# Mutations at the interface of a nanobody and a DUF503 protein

The target was a DUF503 domain-containing protein from Bacillota.

Target sequence: MKHRLGLLSLELHFPLAHSLKDKRAIVKSLIAKIRGRFNVSVAEVGHQEVWQRARIVIAVVSGNALEVEKTFAAITNFVESALAEGTILDATEELF

Starting nanobody, numbered sequentially along the chain: EVQLVESGGGLVQAGGSLRLSCVASGITGSITAMAWYRQPPGNERDWVATITEYKIQYADSVKGRFTVSRDNAKNTLYLQMNSLEPEDTATYYCWDIRRGIWGQGTLVTVSS

Computed backbone of the complex, before any changes:
């Protein structure tokens, strides 16, 4: 049985963030919700100094590439529904 | 090399309508993540609307009155503005979020 490692990179935009503190609170809350709902590793990896942007990366391991892709689709949909005043600009998936 | 050019601004009476266009040139590929902002005279630039592959969002002050749309074949972003009020008076800018490029702006003046 061959394992698969997947990375999902999400580029995020928050047009109403008024400070780094506001943006960091939104991202921290989002990361916590992802971890609470999905068995994945997730971290903020880009745009840490920009009020209205963030990049997060989500990692998952499974014995099934289809399960990885299904998990990433579910995460993408969840993030769009959870962001009331924000959106995904781009989503990129990699399988190893 | 990449330019955004807004057009369609002008003088309009309160209650009227305008349609703004933003044409992207020098782009290889399509516009995917775009926004409209506006700058009222003497004030900061305010967010109006965002359109991405995933959703369209509007500022509360324009919901129900403004509609953003996109024609990917023409690399053109539109802003349909209805029920205009004097507080909508501003220079309107389009913004390519991923490329970090602003247009030059088009002035909208709403008189009573």
């Amino acid at each position: 049985m061959k394992h698969r490692l997947g990375l999902l990179s999400l580029e995020l935009h928050f047009p109403l963030a008024h400070s780094l503190k506001d943006k960091r609170a939104i991202v921290k809350s989002l990361i916590a919700k992802i971890r609470g709902r999905f068995n994945v590793s997730v971290a903020e990896v880009g745009h840490q100094e920009v009020w209205q942007r963030a990049r997060i990366v989500i990692a998952v391991v499974s014995g099934n590439a289809l399960e990885v892709e299904k998990t990433f689709a579910a995460i993408t949909n969840f993030v769009e529904s959870a962001l009331a005043e924000g959106t995904i600009l781009d989503a990129t998936e990699e399988l190893f | 090399e990449v330019q955004l050019v807004e057009s369609g601004g002008g003088l309009v009476q309160a209650g009227g309508s305008l349609r703004l266009s933003c044409v992207a040139s020098g782009i290889t590929g399509s516009i995917t993540a775009m926004a409209w902002y506006r700058q009222p005279p003497g004030n900061e630039r305010d967010w109006v609307a965002t359109i991405t592959e995933y959703k369209i969002q509007y500022a509360d002050s324009v919901k129900g009155r403004f509609t953003v749309s996109r024609d990917n074949a023409k690399n053109t972003l539109y802003l349909q503005m209805n029920s205009l009020e004097p507080e909508d008076t501003a220079t309107y800018y389009c913004w390519d979020i991923r490329r970090g490029i602003w247009g030059q702006g088009t002035l909208v003046t709403v008189s009573s």

All structures and effects on binding described here were computed, not measured.

## CDR2 and CDR3 along the target's edge

The first design, Thr52Val/Lys55Glu, ranked worse than the starting nanobody and could not be placed reliably on the target. In CDR2, Thr52 had hydrogen-bonded to target Thr87, while Lys55 had formed a salt bridge with target Glu80 and hydrogen bonds to the backbone of Glu80, Leu83 and Gly86. Valine lacks the hydroxyl and glutamate reverses the charge, so either could have been responsible.

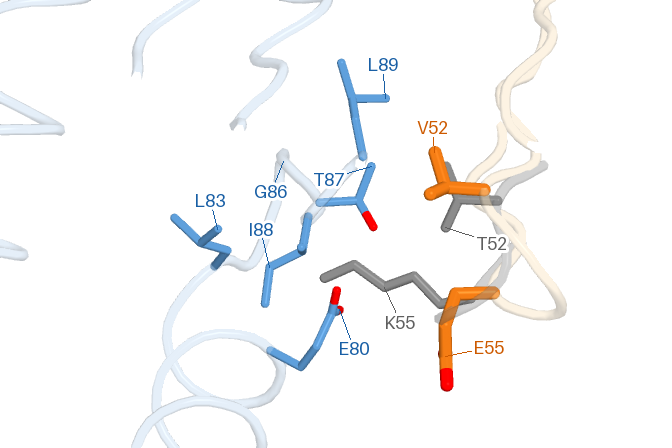
Thr52Val/Lys55Glu laid onto the earlier pose near target Glu80, Gly86 and Thr87, with old side chains gray, new ones orange and target residues blue. Only one of the repeated predictions is pictured each time, with dashes for its possible hydrogen bonds; the discussion ignores those that don't recur across predictions.

Lys55Met/Arg98Leu also ranked worse, with no dependable binding mode. Methionine resembles lysine in length but lacks its hydrogen-bonding ammonium group, and leucine gave up the salt bridge from Arg98, in CDR3, to target Asp90. The two effects could not be separated.

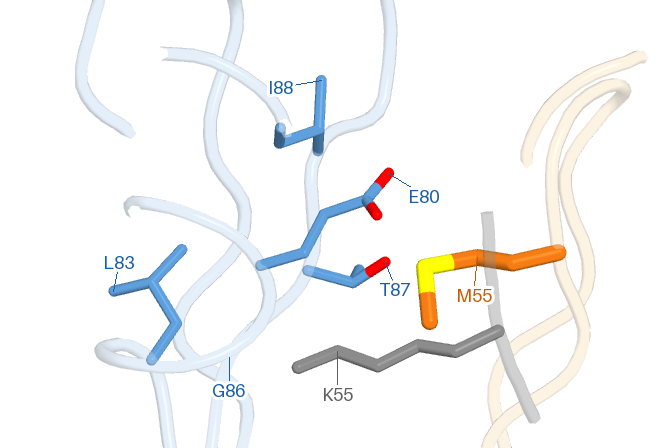
Lys55Met beside target Glu80, Leu83 and Gly86.

With Tyr54Gln/Arg98Phe, the modelled interface deteriorated and the pose was uncertain. Tyr54 of CDR2 had rested against target Thr76, Glu80 and Ile88, spanning a helix and a strand. Glutamine offers no comparable flat surface, although the change at binder position 98 may also have mattered.

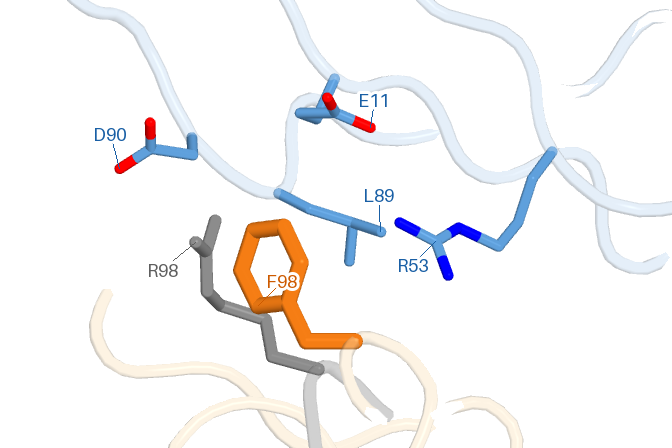
Arg98Phe near target Glu11, Leu89 and Asp90.

Gln57Met ranked better and became the best design so far. The CDR2 glutamine had hydrogen-bonded to the backbone of target Ala84 and Gly86, whereas methionine lay against Pro15, Gly86 and Thr87. A flexible nonpolar chain apparently suited this patch better. Elsewhere, binder Tyr37 gained a hydrogen bond to target Gln52 and binder Thr50 met target His13, while Lys55 lost its packing against Glu80 but kept the salt bridge.

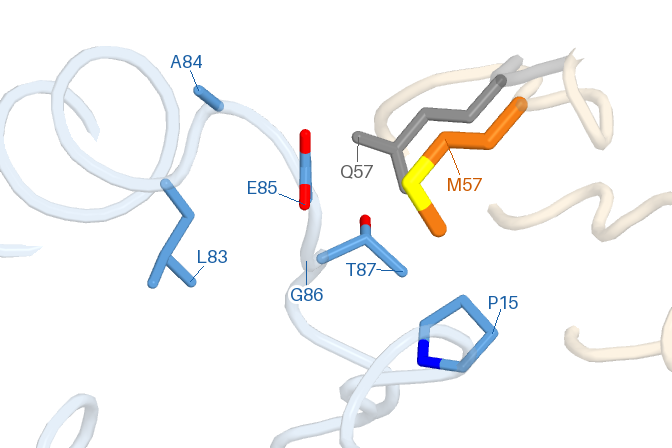
Gln57Met among target Pro15, Ala84, Gly86 and Thr87.

## The strand surface around target His13, Thr87 and Leu89

Ala33Ser, in CDR1, left the ranking essentially unchanged and was not retained. Serine preserved alanine's contact with target Leu89 and added a hydrogen bond to its backbone, perhaps gaining only enough to offset the hydroxyl's loss of water.

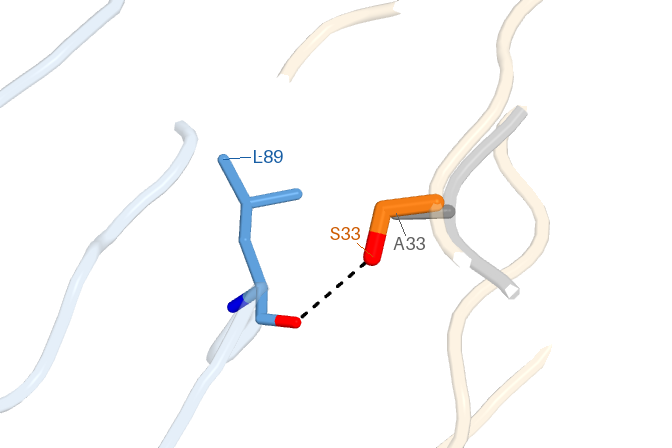
Ala33Ser next to target Leu89.

The modelled interface deteriorated with Thr50Ser/Tyr54Pro, whose position on the target was unresolved. Serine removed a methyl group from the CDR2 residue touching target His13. Proline removed the ring that covered target Glu80 and Ile88, and may also have distorted the loop.

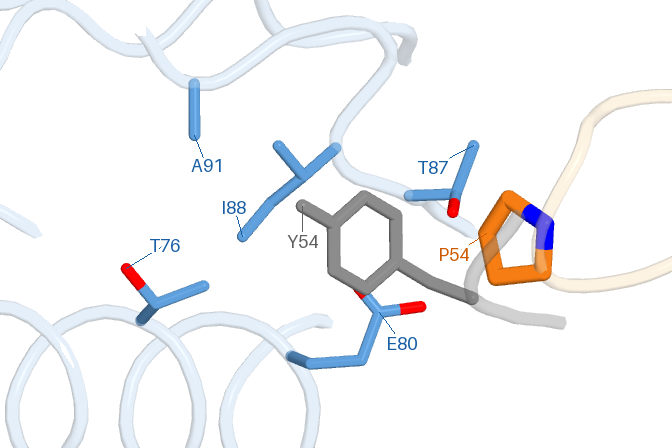
Tyr54Pro near target Thr76, Glu80 and Ile88.

Ala33Ser/Arg98Leu ranked far better, and both mutations were carried forward. Ser33 again bonded to the backbone of target Leu89. Leu98 exchanged the salt bridge with target Asp90 for packing against Glu11, Leu89 and Asp90. Since serine alone had made little difference, leucine probably supplied the gain, possibly with its help. An exposed ion pair can be worth less than a snug nonpolar contact. This also suggested that the loss of Lys55 had been the liability in Lys55Met/Arg98Leu.

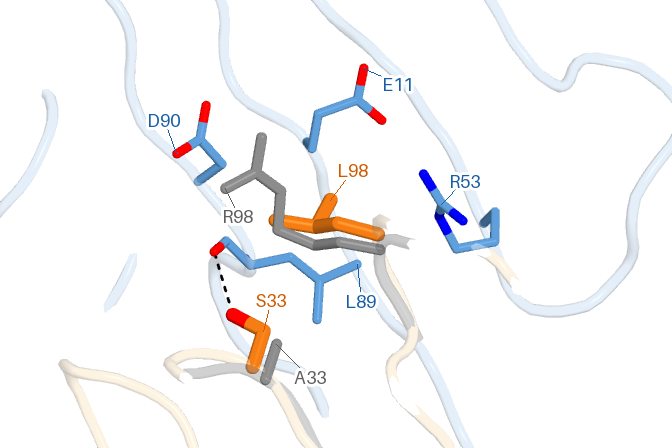
Ala33Ser/Arg98Leu with target Glu11, Leu89 and Asp90.

Thr52Gln ranked far worse than this new best design and yielded no credible pose. Threonine had both touched and hydrogen-bonded to target Thr87. Glutamine can form hydrogen bonds too, so the site seemed to need a polar group on a short side chain.

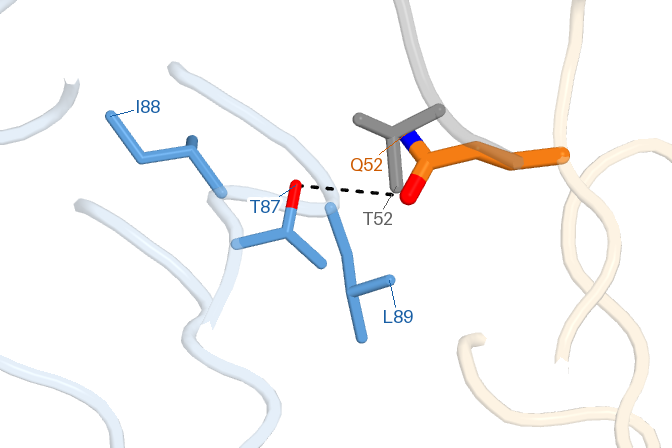
Thr52Gln beside target Thr87, Ile88 and Leu89.

Ser33Phe/Thr50Ala caused a large deterioration in the modelled interface, leaving the placement in doubt. Phenylalanine put a bulky ring where a small hydroxyl had reached the backbone of target Leu89, and alanine offered less surface to target His13. Crowding and lost contact were both plausible causes.

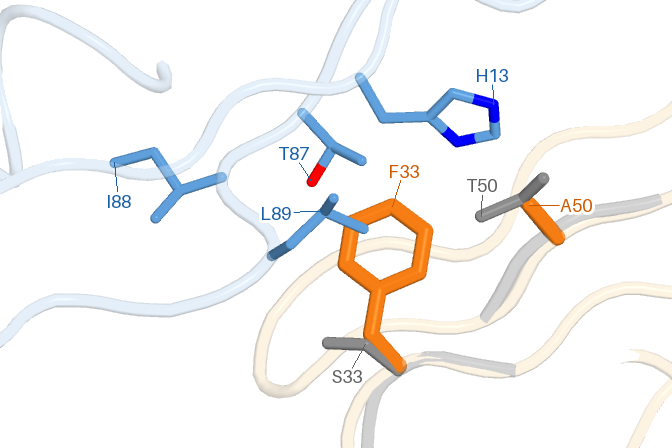
Ser33Phe/Thr50Ala laid onto the earlier pose near target His13 and Leu89.

Thr50Asn ranked worse. Asparagine formed a hydrogen bond to target His13 in place of threonine's packing, which suggested that a close fit against the imidazole ring was worth more than an added polar bond.

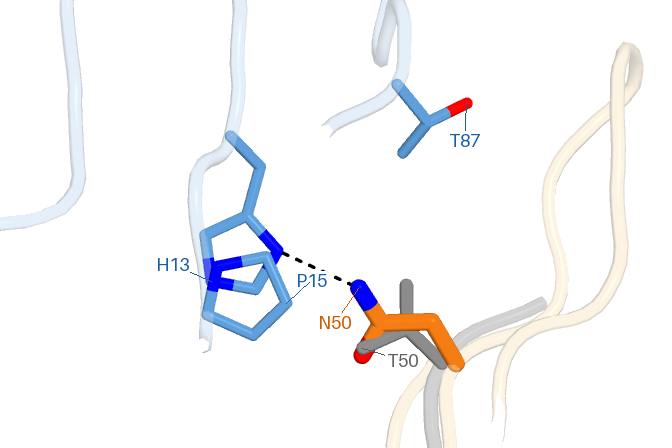
Thr50Asn near target His13, Pro15 and Thr87.

For Ser33Ala/Tyr54Gly, the ranking was far worse. Alanine lost the backbone bond and only grazed target Leu89, while glycine kept none of tyrosine's contacts. Binder Thr52 also parted from target Thr87, and Lys55 lost its bond to the Glu80 backbone. New contacts from binder Tyr37 and Trp95 to target Gln52, and a hydrogen bond from Thr50 to target His13, did not compensate. The ring may have steadied CDR2 as a whole, though its removal was not tested alone.

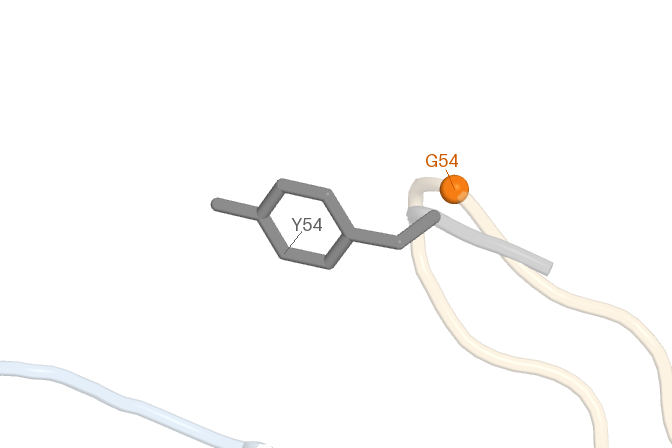
Tyr54Gly, with the old binder laid onto the new pose and no target residue close enough to be drawn.

## Contacts across the three loops

The modelled interface deteriorated sharply with Met57Asn/Leu98Arg, and no pose could be trusted. Methionine had covered target Pro15, Glu85, Gly86 and Thr87, and leucine had covered Glu11, Leu89 and Asp90. Both favorable nonpolar side chains gave way to polar ones at once.

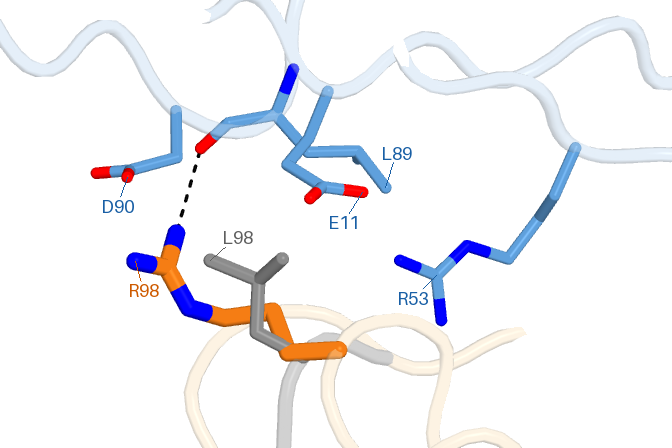
Leu98Arg near target Glu11, Leu89 and Asp90.

Ser33Pro/Leu98Arg likewise ranked far worse. Proline still touched target Leu89 but could not donate a hydrogen bond to its backbone. Arginine recovered the salt bridge with target Asp90 at the expense of leucine's packing, again suggesting that this ion pair was a poor substitute, though proline may have shared the cost.

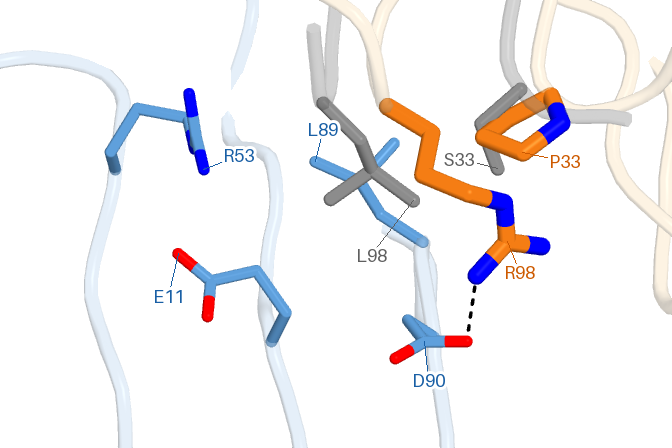
Ser33Pro/Leu98Arg with target Glu11, Leu89 and Asp90.

Thr50Tyr/Tyr54Met fell far down the ranking, without a convincing binding mode. Tyrosine may have been too large for the space beside target His13, while methionine, although hydrophobic, could not reproduce a rigid ring against target Thr76, Glu80 and Ile88.

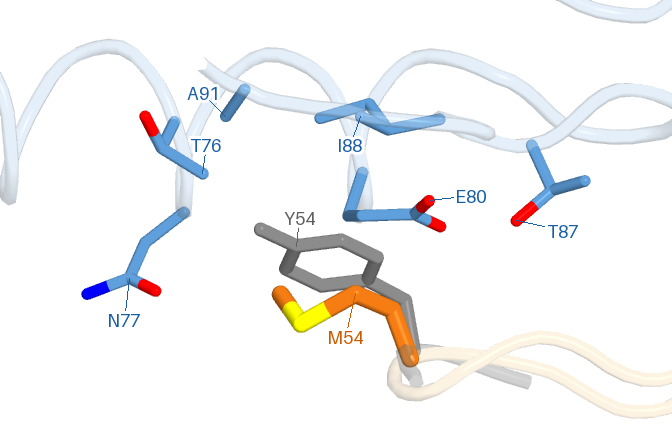
Tyr54Met laid onto the earlier pose near target Thr76, Glu80 and Ile88.

With Glu53Arg/Trp95Ser, the modelled interface improved, making this the best design so far. Binder position 53, in CDR2, had no lasting target contact before or after, and Ser95 in CDR3 lacked even tryptophan's marginal contact with target His13. Binder Ile97 gained a backbone hydrogen bond to the target's Arg53, while Leu98 lost contact with target Leu89. CDR3 may have settled differently, but the contacts did not establish which mutation helped or why.

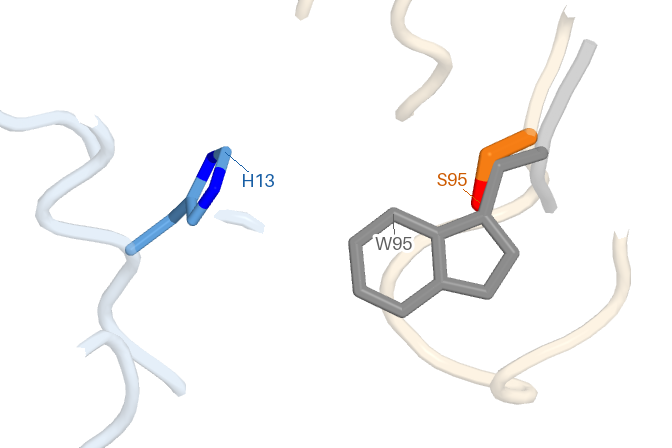
Trp95Ser near target His13.

Ile97Val ranked about the same and was set aside. Valine kept the packing against target His13 and Leu89 and the backbone bond to target Arg53, so isoleucine's extra carbon appeared dispensable.

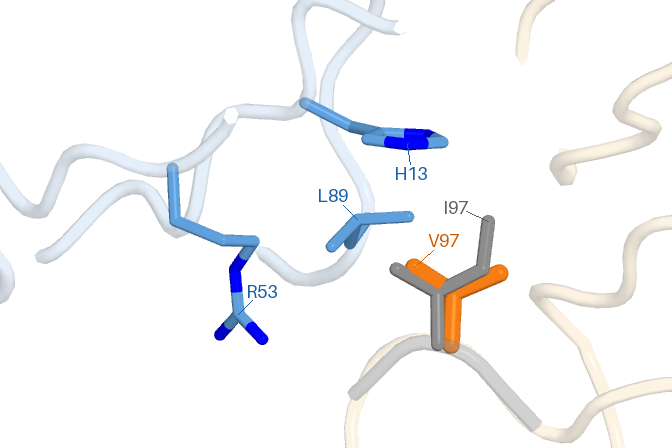
Ile97Val among target His13, Arg53 and Leu89.

Thr50Glu/Thr52Arg ranked far worse, and its placement was unreliable. Long charged chains replaced two compact threonines, one against target His13 and the other against Thr87 and Leu89. They were probably difficult to accommodate, although neither was tested separately.

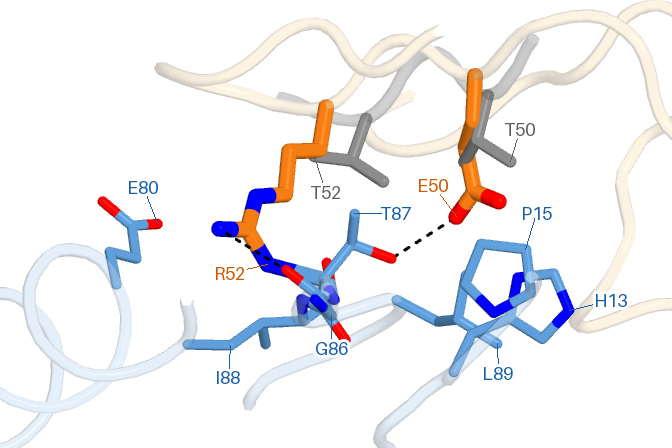
Thr50Glu/Thr52Arg near target His13, Thr87 and Leu89.

Ser30Asn/Ile97Val made no appreciable difference to the ranking and was not kept. Neither serine nor asparagine at this CDR1 position engaged the target consistently, and valine again reproduced isoleucine's contacts.

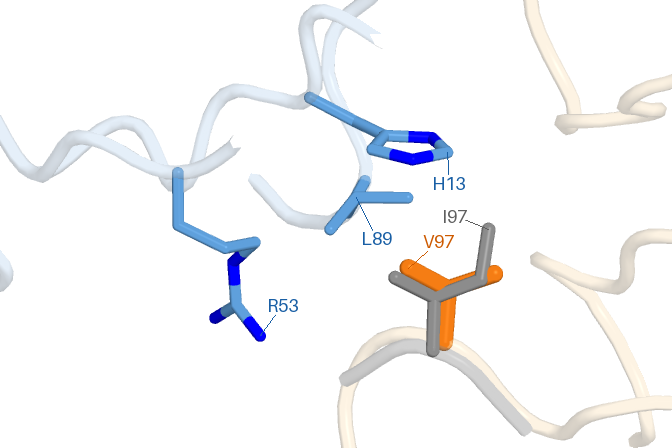
Ile97Val beside target His13, Arg53 and Leu89.

## The interface as a whole

The best design overall carried Ala33Ser/Glu53Arg/Gln57Met/Trp95Ser/Arg98Leu. It ranked far better than the starting nanobody, and its interface was predicted with confidence.

Final sequence: EVQLVESGGGLVQAGGSLRLSCVASGITGSITSMAWYRQPPGNERDWVATITRYKIMYADSVKGRFTVSRDNAKNTLYLQMNSLEPEDTATYYCSDILRGIWGQGTLVTVSS

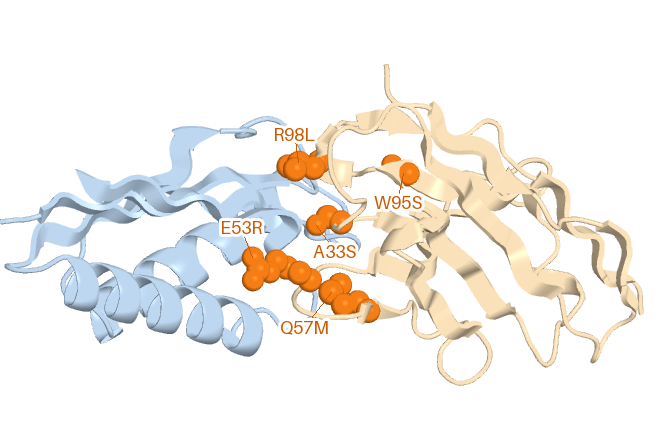
The final complex, with the target pale blue, the binder pale orange and side chains that differ from the start shown as orange spheres.

The predictions favored a binder that covers the target's strand at Thr87 to Asp90, together with the neighboring His13 and Glu80. In CDR2, they favored compact threonines at 50 and 52, facing target His13 and Thr87. They also favored keeping Tyr54 across the helix and strand, and Lys55 against target Glu80 and the nearby backbone, although those two were only ever changed alongside other mutations.

Nonpolar side chains were preferred around this core: methionine at binder position 57 against the target's Pro15 and Gly86 loops, isoleucine or valine at 97 against His13 and Leu89, and leucine at 98 against Glu11 and Asp90. Framework Trp47 lay on target Pro15 and Leu16 throughout the comparison of first and final designs but was never varied. A small residue suited binder position 33, where serine reached the target's backbone. The pair Arg53/Ser95 in the binder was favored without either residue making a steady contact.

The models argued against long or bulky side chains at binder positions 33, 50 and 52, against removing the ring at 54 or the positive charge at 55, and against trading packing at 50, 57 or 98 for a hydrogen bond or salt bridge.